# Antibody Fv variants against tellurite resistance protein TerB

The target is tellurite resistance protein TerB from Rhodobacterales: MNMAARKQGGAAVGQLSDQPRLEACIVLYFRMWCDGPDSQEAVWNDLSMGLGQAHGRATLKTLEQLFAICTEHRRRPLMRHAVGCSCLGADEACFANFVATATEGDREDALLIATLLVRADIAPLITSLASDLGLALKTMLMRGQPMPRAQAPAHATLH

Starting Fv, numbered sequentially along each chain: VH: QVQLVQSGAEVKKPGASVKVSCKASGMAIHFSDYNWVRQAPRQGLEWMGMIDAIDGKTRYAQKFKDRVTMTRDTSTSTVYMELSSLRSEDTAVYYCARSAEYEGIGMLNYWGQGTLVTVSS VL: DIVMTQTPLSLSVTPGQPASISCRSSESLLNSNGYTLLYWYLHKPGQPPQLLIYLASLRASGVPDRFSGSGSGTDFTLKISRVEAEDVGVYYCMQSLNHRRTFGGGTKVEIK

In silico complex, binder last:
């Protein structure tokens, strides 16, 4: 790991395979969503298959809104790794922990984490979005949905 | 990054129809709701309706309900607005705009460049 | 339909001075989920409208902090703390209650 990557939120802080399933799922869907239309279609296919059409559609709108706000209103750019990368970045770990914390109903702790990600006035909105998304993903995982899969790798990663 | 590119300007006669297209890029079209908003000369902004690109369901403003049809083509990432029985007061710039409808929040945060439709005899 | 009433209709401002625009809705914009569904847009000729404020008070991405929104229920205000030349245009409030939209009539802001 080079010193520049450690200064940025892209510094590797672990392996994706070592994370709890919910957090790994969050990171993988975040990477896929930011990767482009084909990966976004794969996210939709997973949600519709795992939750059904109506719940899947609602979850997709929640996911899109959360990810857009977190990428548009960040205090600084959220650094992510490539869809196929086995490493977990510092920013990705923080985001996944935020969503998992909000999912578990620890709203005060989730709000604190949210203020590390975005302006404080936006934190309540993204916390509500994160709770809804995390509960849906947890439901999918409890039903046996496989972990998200990247398409055949294109080496280029969208940021 | 979502971009919305609309079809070019149109000149129509009263009684005709016009169909304006809006092509989304940077995001698959299924993922958002698309709105149509117009502005006639020296007038304010006017919402015409919206379409959910996933299931094709529409909501139209009451003023346009009997004349407007909104559709989508997921294979080309394009939404359409067709306005029939055109009148001179339908001369306007027509915009498409994307929204996400999370729990009633419906901001229009991405807009196409606009399409001038001129209705004249 | 929910009626959105803006005042003033136009505003001529000396550069660097504050501006304030009022918007009143015919019914409360607070929905059952606790969100106030009020938005502010700036529309410059030749450009599409630009989102400035959502949910009454949240600045959209890239919007300078000289713009602020406030209000609740039926009465809302957009303030520009220090008007600049690039702020010229027509400002609109919009509501999104019940998946429908109506815009206010607009407020034209000009530099004196």
């Amino acid at each position: 790991m080079n010193m520049a990557a450690r200064k940025q939120g892209g510094a590797a802080v672990g392996q994706l395979s070592d994370q709890p399933r919910l957090e790994a799922c969050i990171v993988l869907y975040f990477r896929m969503w930011c990767d482009g239309p084909d990966s976004q279609e794969a996210v939709w296919n997973d949600l519709s298959m795992g939750l059904g059409q109506a719940h899947g559609r609602a979850t997709l709108k929640t996911l899109e809104q959360l990810f857009a706000i977190c990428t548009e209103h960040r205090r600084r750019p959220l650094m992510r790794h490539a869809v196929g990368c086995s490493c977990l970045g510092a920013d990705e770990a923080c985001f996944a922990n935020f969503v998992a914390t909000a999912t578990e109903g620890d709203r005060e702790d989730a709000l604190l984490i949210a203020t590390l990600l975005v302006r404080a006035d936006i934190a309540p909105l993204i916390t509500s979005l994160a709770s809804d998304l995390g509960l849906a993903l947890k439901t999918m995982l409890m039903r046996g949905q496989p972990m998200p899969r990247a398409q055949a790798p294109a080496h280029a990663t969208l940021h | 990054q979502v971009q919305l590119v609309q079809s070019g300007a149109e000149v129509k006669k009263p009684g005709a129809s016009v169909k304006v297209s809006c092509k989304a890029s940077g995001m698959a079209i299924h993922f958002s709701d698309y709105n149509w908003v117009r502005q006639a000369p020296r007038q304010g902004l006017e919402w015409m309706g919206m379409i959910d690109a996933i299931d094709g369901k529409t909501r139209y403003a009451q003023k346009f309900k009997d004349r407007v049809t909104m559709t989508r083509d997921t294979s080309t990432s394009t939404v359409y607005m067709e306005l029939s029985s055109l009148r001179s007061e339908d001369t306007a710039v027509y915009y498409c705009a994307r929204s996400a409808e999370y729990e009633g929040i419906g901001m229009l945060n991405y807009w196409g460049q606009g399409t001038l439709v001129t209705v004249s005899s | 339909d929910i009626v959105m009433t803006q005042t003033p209709l136009s505003l001529s401002v000396t550069p660097g001075q504050p501006a304030s625009i009022s918007c009143r809705s015919s019914e409360s914009l607070l929905n059952s989920n606790g969100y106030t569904l009020l938005y502010w847009y700036l529309h410059k000729p030749g450009q599409p409208p630009q989102l400035l404020i959502y949910l009454a008070s949240l600045r959209a991405s890239g919007v300078p902090d000289r713009f602020s929104g406030s209000g609740s229920g039926t009465d809302f205000t957009l303030k520009i703390s220090r008007v600049e030349a690039e702020d010229v245009g027509v400002y609109y409030c919009m509501q999104s209650l019940n998946h429908r939209r109506t815009f206010g009539g607009g407020t034209k802001v000009e530099i004196k």

All structures and binding outcomes here are computed predictions, and none has been measured.

1. Light L58F enlarges a CDR-L2 leucine that rests against target Asp121. Think of L58F as a large downgrade to predicted binding. The variant has no reliable pose, so it is only an inference that the ring is too bulky here. The starting design remains the template, the best design so far on which each variant is built.

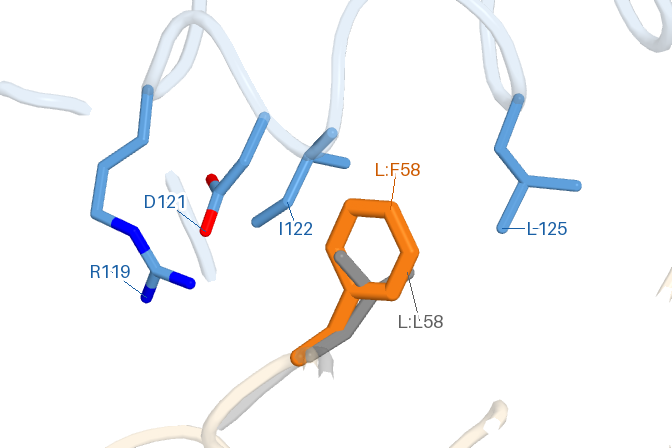
Light L58F is laid onto the earlier design's pose near target Arg119, Asp121, Ile122 and Leu125, with the old side chain gray, the new one orange and target residues blue. In every panel, a dashed line is a polar contact in that particular model; the description keeps to bonds found in a majority of the models.

2. Heavy Y110L replaces a CDR-H3 tyrosine that hydrogen-bonds to target Glu72. The variant is expected to keep roughly the affinity of the template. Leucine makes no consistent contact with the target, which suggests that the hydrogen bond contributes little. The template keeps tyrosine.

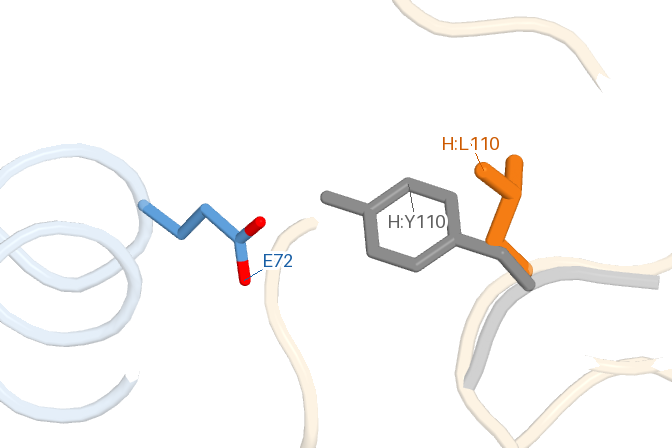
Heavy Y110L is shown with target Glu72.

3. Light S61N changes a CDR-L2 serine that lies against target Glu72 and forms backbone-mediated hydrogen bonds with it and target His73. The change does not appreciably alter modelled affinity. Asparagine still touches Glu72 but makes neither bond, so these bonds also appear dispensable. Serine stays.

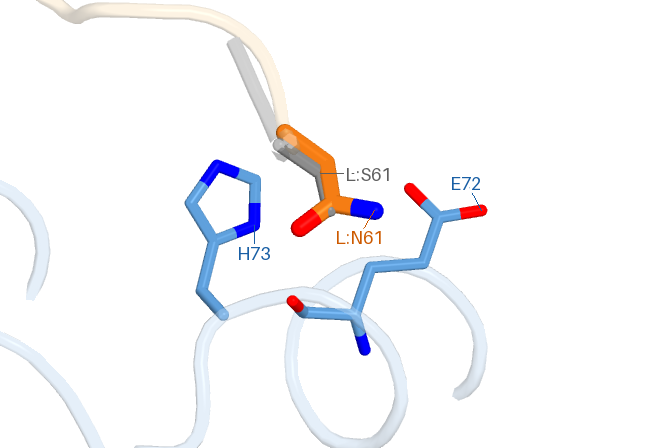
Light S61N is shown with target Glu72 and His73.

4. Heavy I54F puts an aromatic ring in CDR-H2, where isoleucine sits against target Trp44 and Arg57. Think of I54F as an upgrade to predicted binding. Phenylalanine has the same partners, and its flat face probably suits both the indole and the guanidinium group better. Elsewhere, heavy Tyr102 gains contact with target Gln65 and loses its hydrogen bond to the backbone of target Ser128. Salt bridges from heavy Asp52 to target Lys61 and from heavy Asp55 to target Arg57 also disappear. This variant becomes the template.

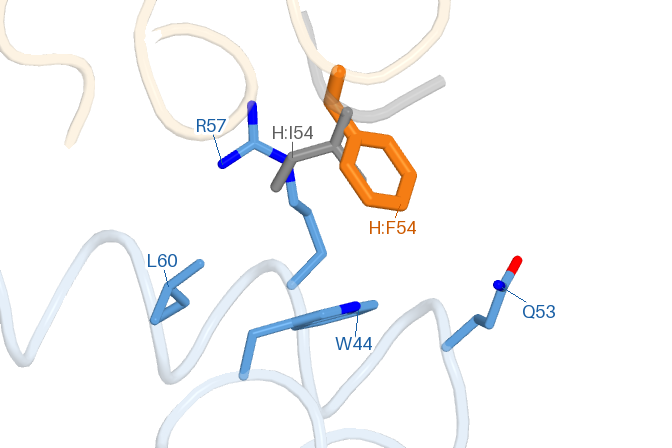
Heavy I54F is shown among target Trp44, Gln53, Arg57 and Leu60.

5. Heavy R98Y replaces the CDR-H3 arginine that forms a salt bridge with target Glu64. The variant is predicted to lose affinity. Tyrosine touches and hydrogen-bonds to Glu64, and heavy Ser32 adds a bond to the same glutamate. Heavy Tyr102 also recovers its backbone bond to target Ser128 and its packing against target Asp132. These neutral contacts apparently cannot replace the charge pair, and the template keeps arginine.

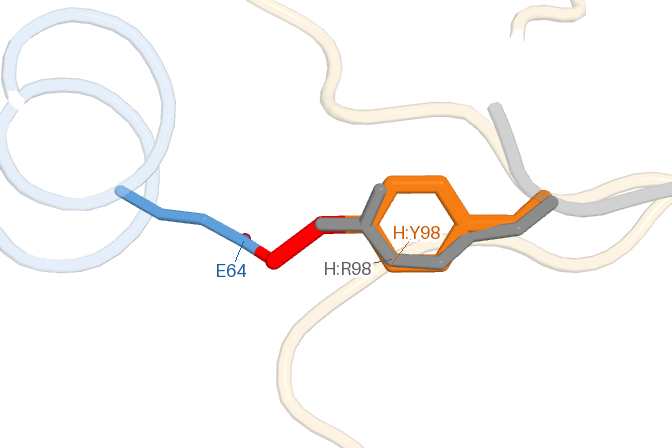
Heavy R98Y is shown with target Glu64.

6. Heavy R98N exchanges the same arginine, the partner of target Glu64, for a short amide. The change sharply decreases computed affinity and is not kept. The Fv cannot be placed with confidence, so its new contacts are unknown. Asparagine lacks both the charge of arginine and the reach of tyrosine, which may explain the larger loss.

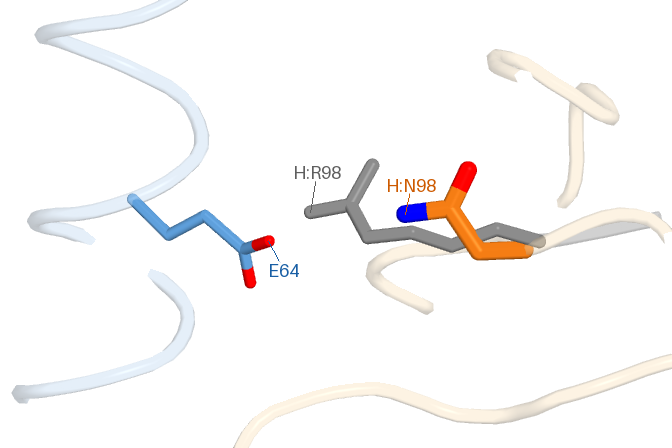
Heavy R98N is shown with target Glu64.

7. Heavy Y102R alters a CDR-H3 tyrosine that contacts target Thr62, Gln65 and Leu129 and hydrogen-bonds to Asp132. Think of Y102R as a neutral mutation for predicted binding. Arginine lies along target Lys61, Thr62 and Gln65, hydrogen-bonds to Thr62 and forms a salt bridge with Asp132. The polar gains plausibly offset the lost hydrophobic contact with Leu129. The template is unchanged.

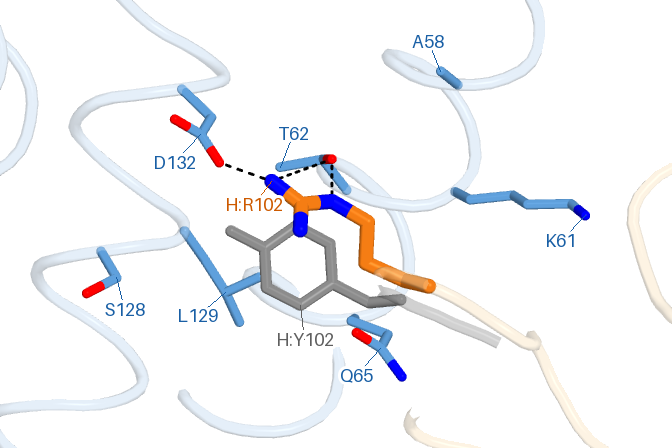
Heavy Y102R is shown among target residues including Lys61, Thr62, Gln65, Leu129 and Asp132.

8. Heavy H30K replaces a CDR-H1 histidine that hydrogen-bonds to target Glu41. The variant is expected to gain affinity. Lysine turns that contact into a salt bridge, and heavy Asp55 pairs with target Arg57 again. A flexible, fully charged side chain is probably a better partner for the glutamate than a mostly neutral histidine. H30K joins I54F in the template.

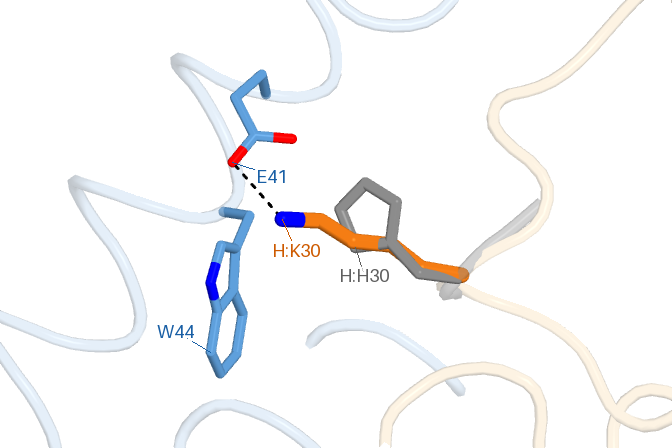
Heavy H30K is shown with target Glu41 and Trp44.

9. Light Y35H shrinks a CDR-L1 ring that leans on target Leu125. The change leaves modelled affinity about where it is. Histidine only grazes Leu125, light Leu55 loses its contact with that residue, and the bridge from heavy Asp55 to target Arg57 drops out. These interactions seem to carry little weight. The mutation is not carried forward.

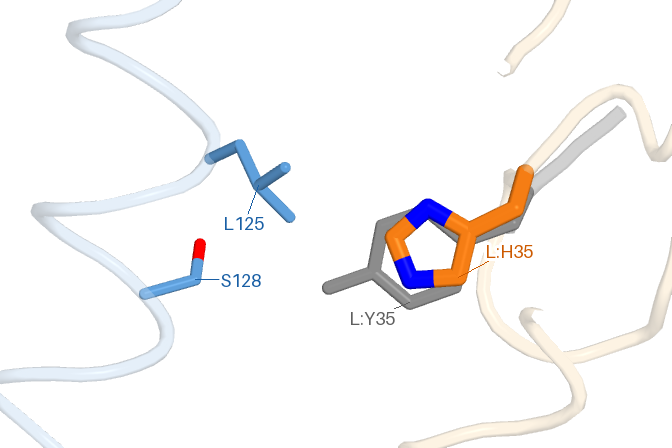
Light Y35H is shown with target Leu125 and Ser128.

10. Heavy A100N extends a CDR-H3 alanine that scarcely reaches target Lys61, Glu64 and Gln65. Think of A100N as an upgrade to computed binding. Asparagine settles against Lys61 and Gln65 and hydrogen-bonds to Glu64 and the Lys61 backbone. It likely fills an underused polar space along this helix, although heavy Asp55 loses its bridge to target Arg57. The template takes on A100N.

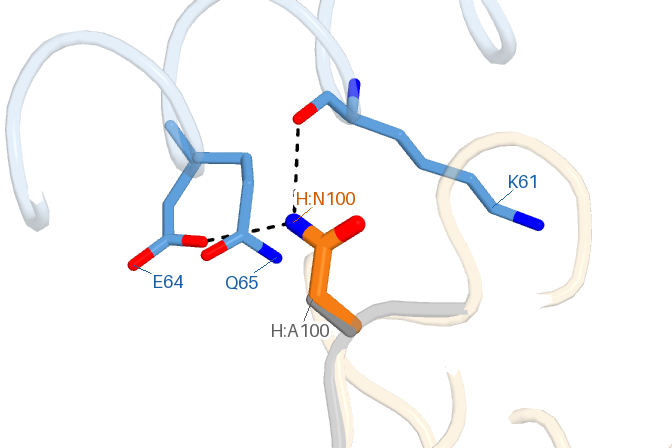
Heavy A100N is shown with target Lys61, Glu64 and Gln65.

11. Heavy M27V shortens a CDR-H1 methionine that contacts target Trp33 and Glu64. The variant is predicted to roughly match the template's affinity. Valine gives up both contacts and just brushes target Pro37 and Gln40. The contacts do not explain why this costs so little. Methionine stays.

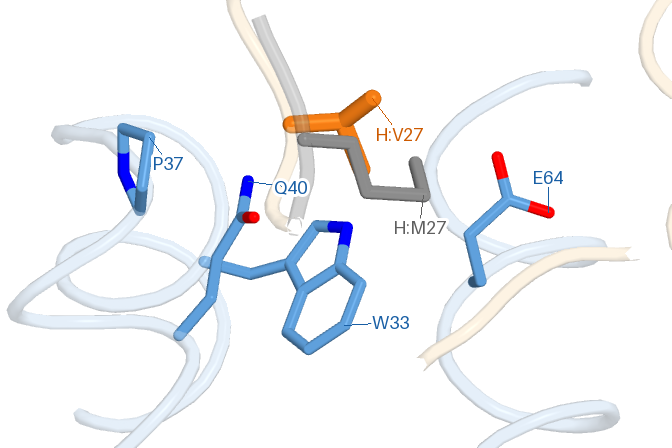
Heavy M27V is shown among target Trp33, Pro37, Gln40 and Glu64.

12. Heavy G26M adds a side chain at a CDR-H1 glycine in marginal contact with target Pro37 and Gln40. The change has no clear effect on predicted affinity. Methionine engages those residues no more closely, probably because this position lies at the rim of the interface. The template keeps glycine.

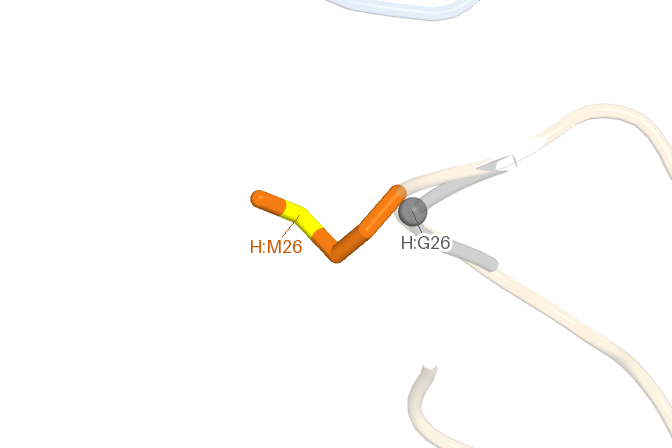
Heavy G26M is shown with no target residue close enough to draw.

13. Heavy F54R puts a positive charge in place of the CDR-H2 ring that meets target Trp44 and Arg57. Think of F54R as a downgrade to modelled binding. Arginine touches the same residues, so the contacts alone do not account for the loss. Repulsion from Arg57 and a poorer fit against Trp44 are plausible causes, consistent with a site that prefers a neutral aromatic ring. Phenylalanine is retained.

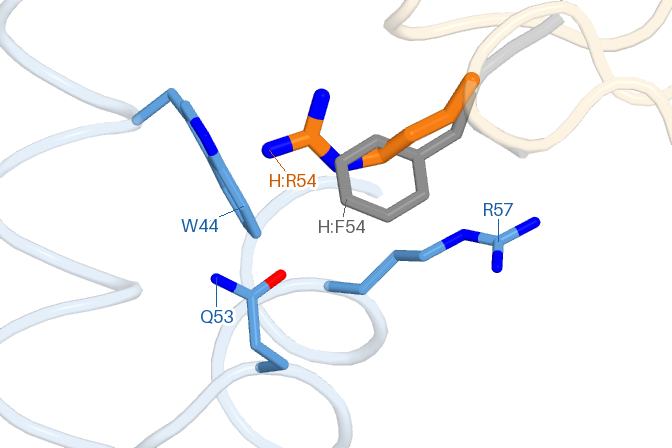
Heavy F54R is shown with target Trp44, Gln53 and Arg57.

14. Light S57G removes a CDR-L2 side chain at a position that only skims target Asp121. The variant is expected to bind about as well as the template. Glycine makes the same faint contact, suggesting that the serine hydroxyl does little here. The mutation is set aside.

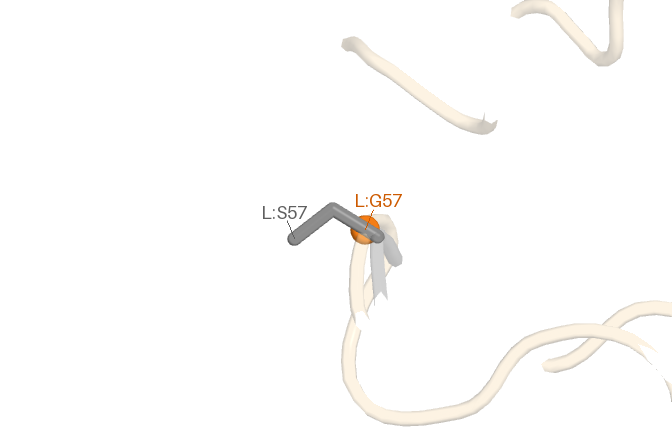
Light S57G is shown with no target residue near enough to include.

15. Heavy N100S shortens the CDR-H3 asparagine that rests on target Lys61 and Gln65 and bonds to Glu64 and the Lys61 backbone. The change decreases predicted affinity. Serine offers only a hydrogen bond to Gln65. Like alanine, it seems too short to span this site, so asparagine stays.

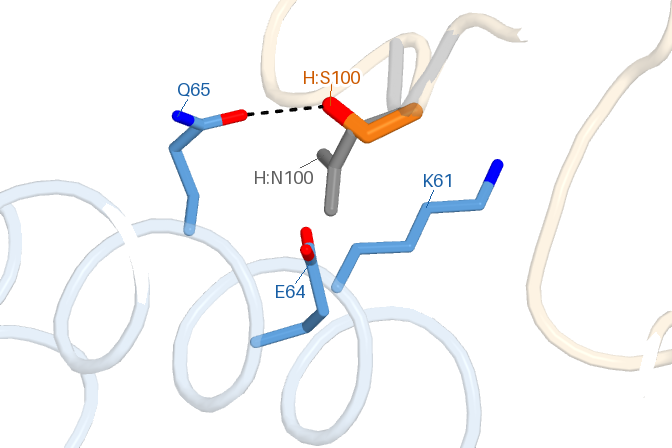
Heavy N100S is shown with target Lys61, Glu64 and Gln65.

16. Light Y54G removes the ring of a framework tyrosine that sits against target His73 and hydrogen-bonds to it. Think of Y54G as a downgrade to computed binding. Glycine holds no lasting contact with the target. The loss probably reflects the missing His73 interactions, though the ring may also support the neighboring CDR-L2 loop. The template keeps tyrosine.

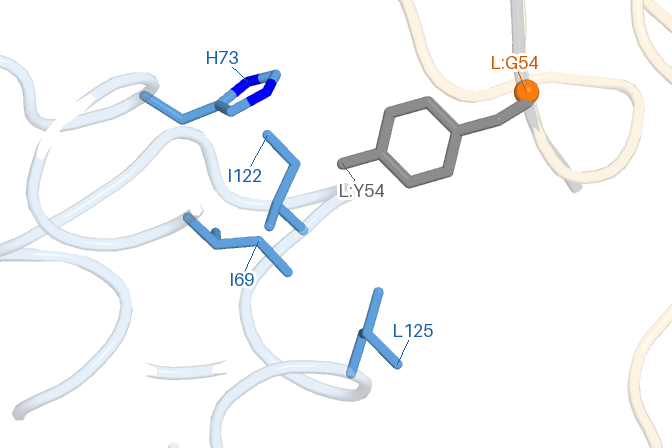
Light Y54G is shown among target Ile69, His73, Ile122 and Leu125.

The best design overall carries heavy H30K/I54F/A100N and an unchanged light chain. It is predicted to bind far better than the starting Fv, and its interface is modelled with confidence.

Its sequence is: VH: QVQLVQSGAEVKKPGASVKVSCKASGMAIKFSDYNWVRQAPRQGLEWMGMIDAFDGKTRYAQKFKDRVTMTRDTSTSTVYMELSSLRSEDTAVYYCARSNEYEGIGMLNYWGQGTLVTVSS VL: DIVMTQTPLSLSVTPGQPASISCRSSESLLNSNGYTLLYWYLHKPGQPPQLLIYLASLRASGVPDRFSGSGSGTDFTLKISRVEAEDVGVYYCMQSLNHRRTFGGGTKVEIK

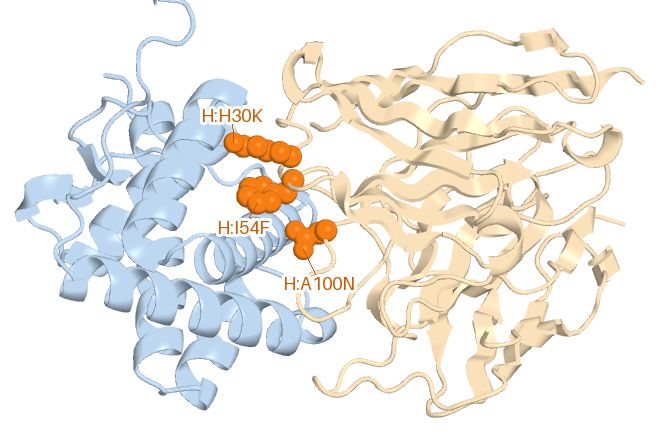
The whole final complex is shown with the target pale blue, the binder pale orange and the side chains that differ from the start as orange spheres.

Against TerB, the predictions favor a heavy chain that meets the target's helical glutamates with positive charge: Lys30 for target Glu41 and Arg98 for target Glu64. They favor a neutral aromatic ring at heavy 54, against target Trp44 and Arg57, and an amide at heavy 100 that reaches target Lys61, Glu64 and Gln65. Heavy Phe31 sits among target Trp33, Gln40, Glu41, Trp44 and Leu60 and looks central, though no variant tests it. On the light chain, they favor keeping Tyr54 against target His73 and Leu58 against target Asp121.

There is more freedom at heavy 26, 27, 102 and 110 and at light 35, 57 and 61, where the single mutations tried leave predicted binding about the same. The changes to avoid are neutral replacements for heavy Arg98, even one that adds hydrogen bonds, along with a positive charge at heavy 54, a very small residue at heavy 100, a bulky ring at light 58 and removal of the light Tyr54 side chain.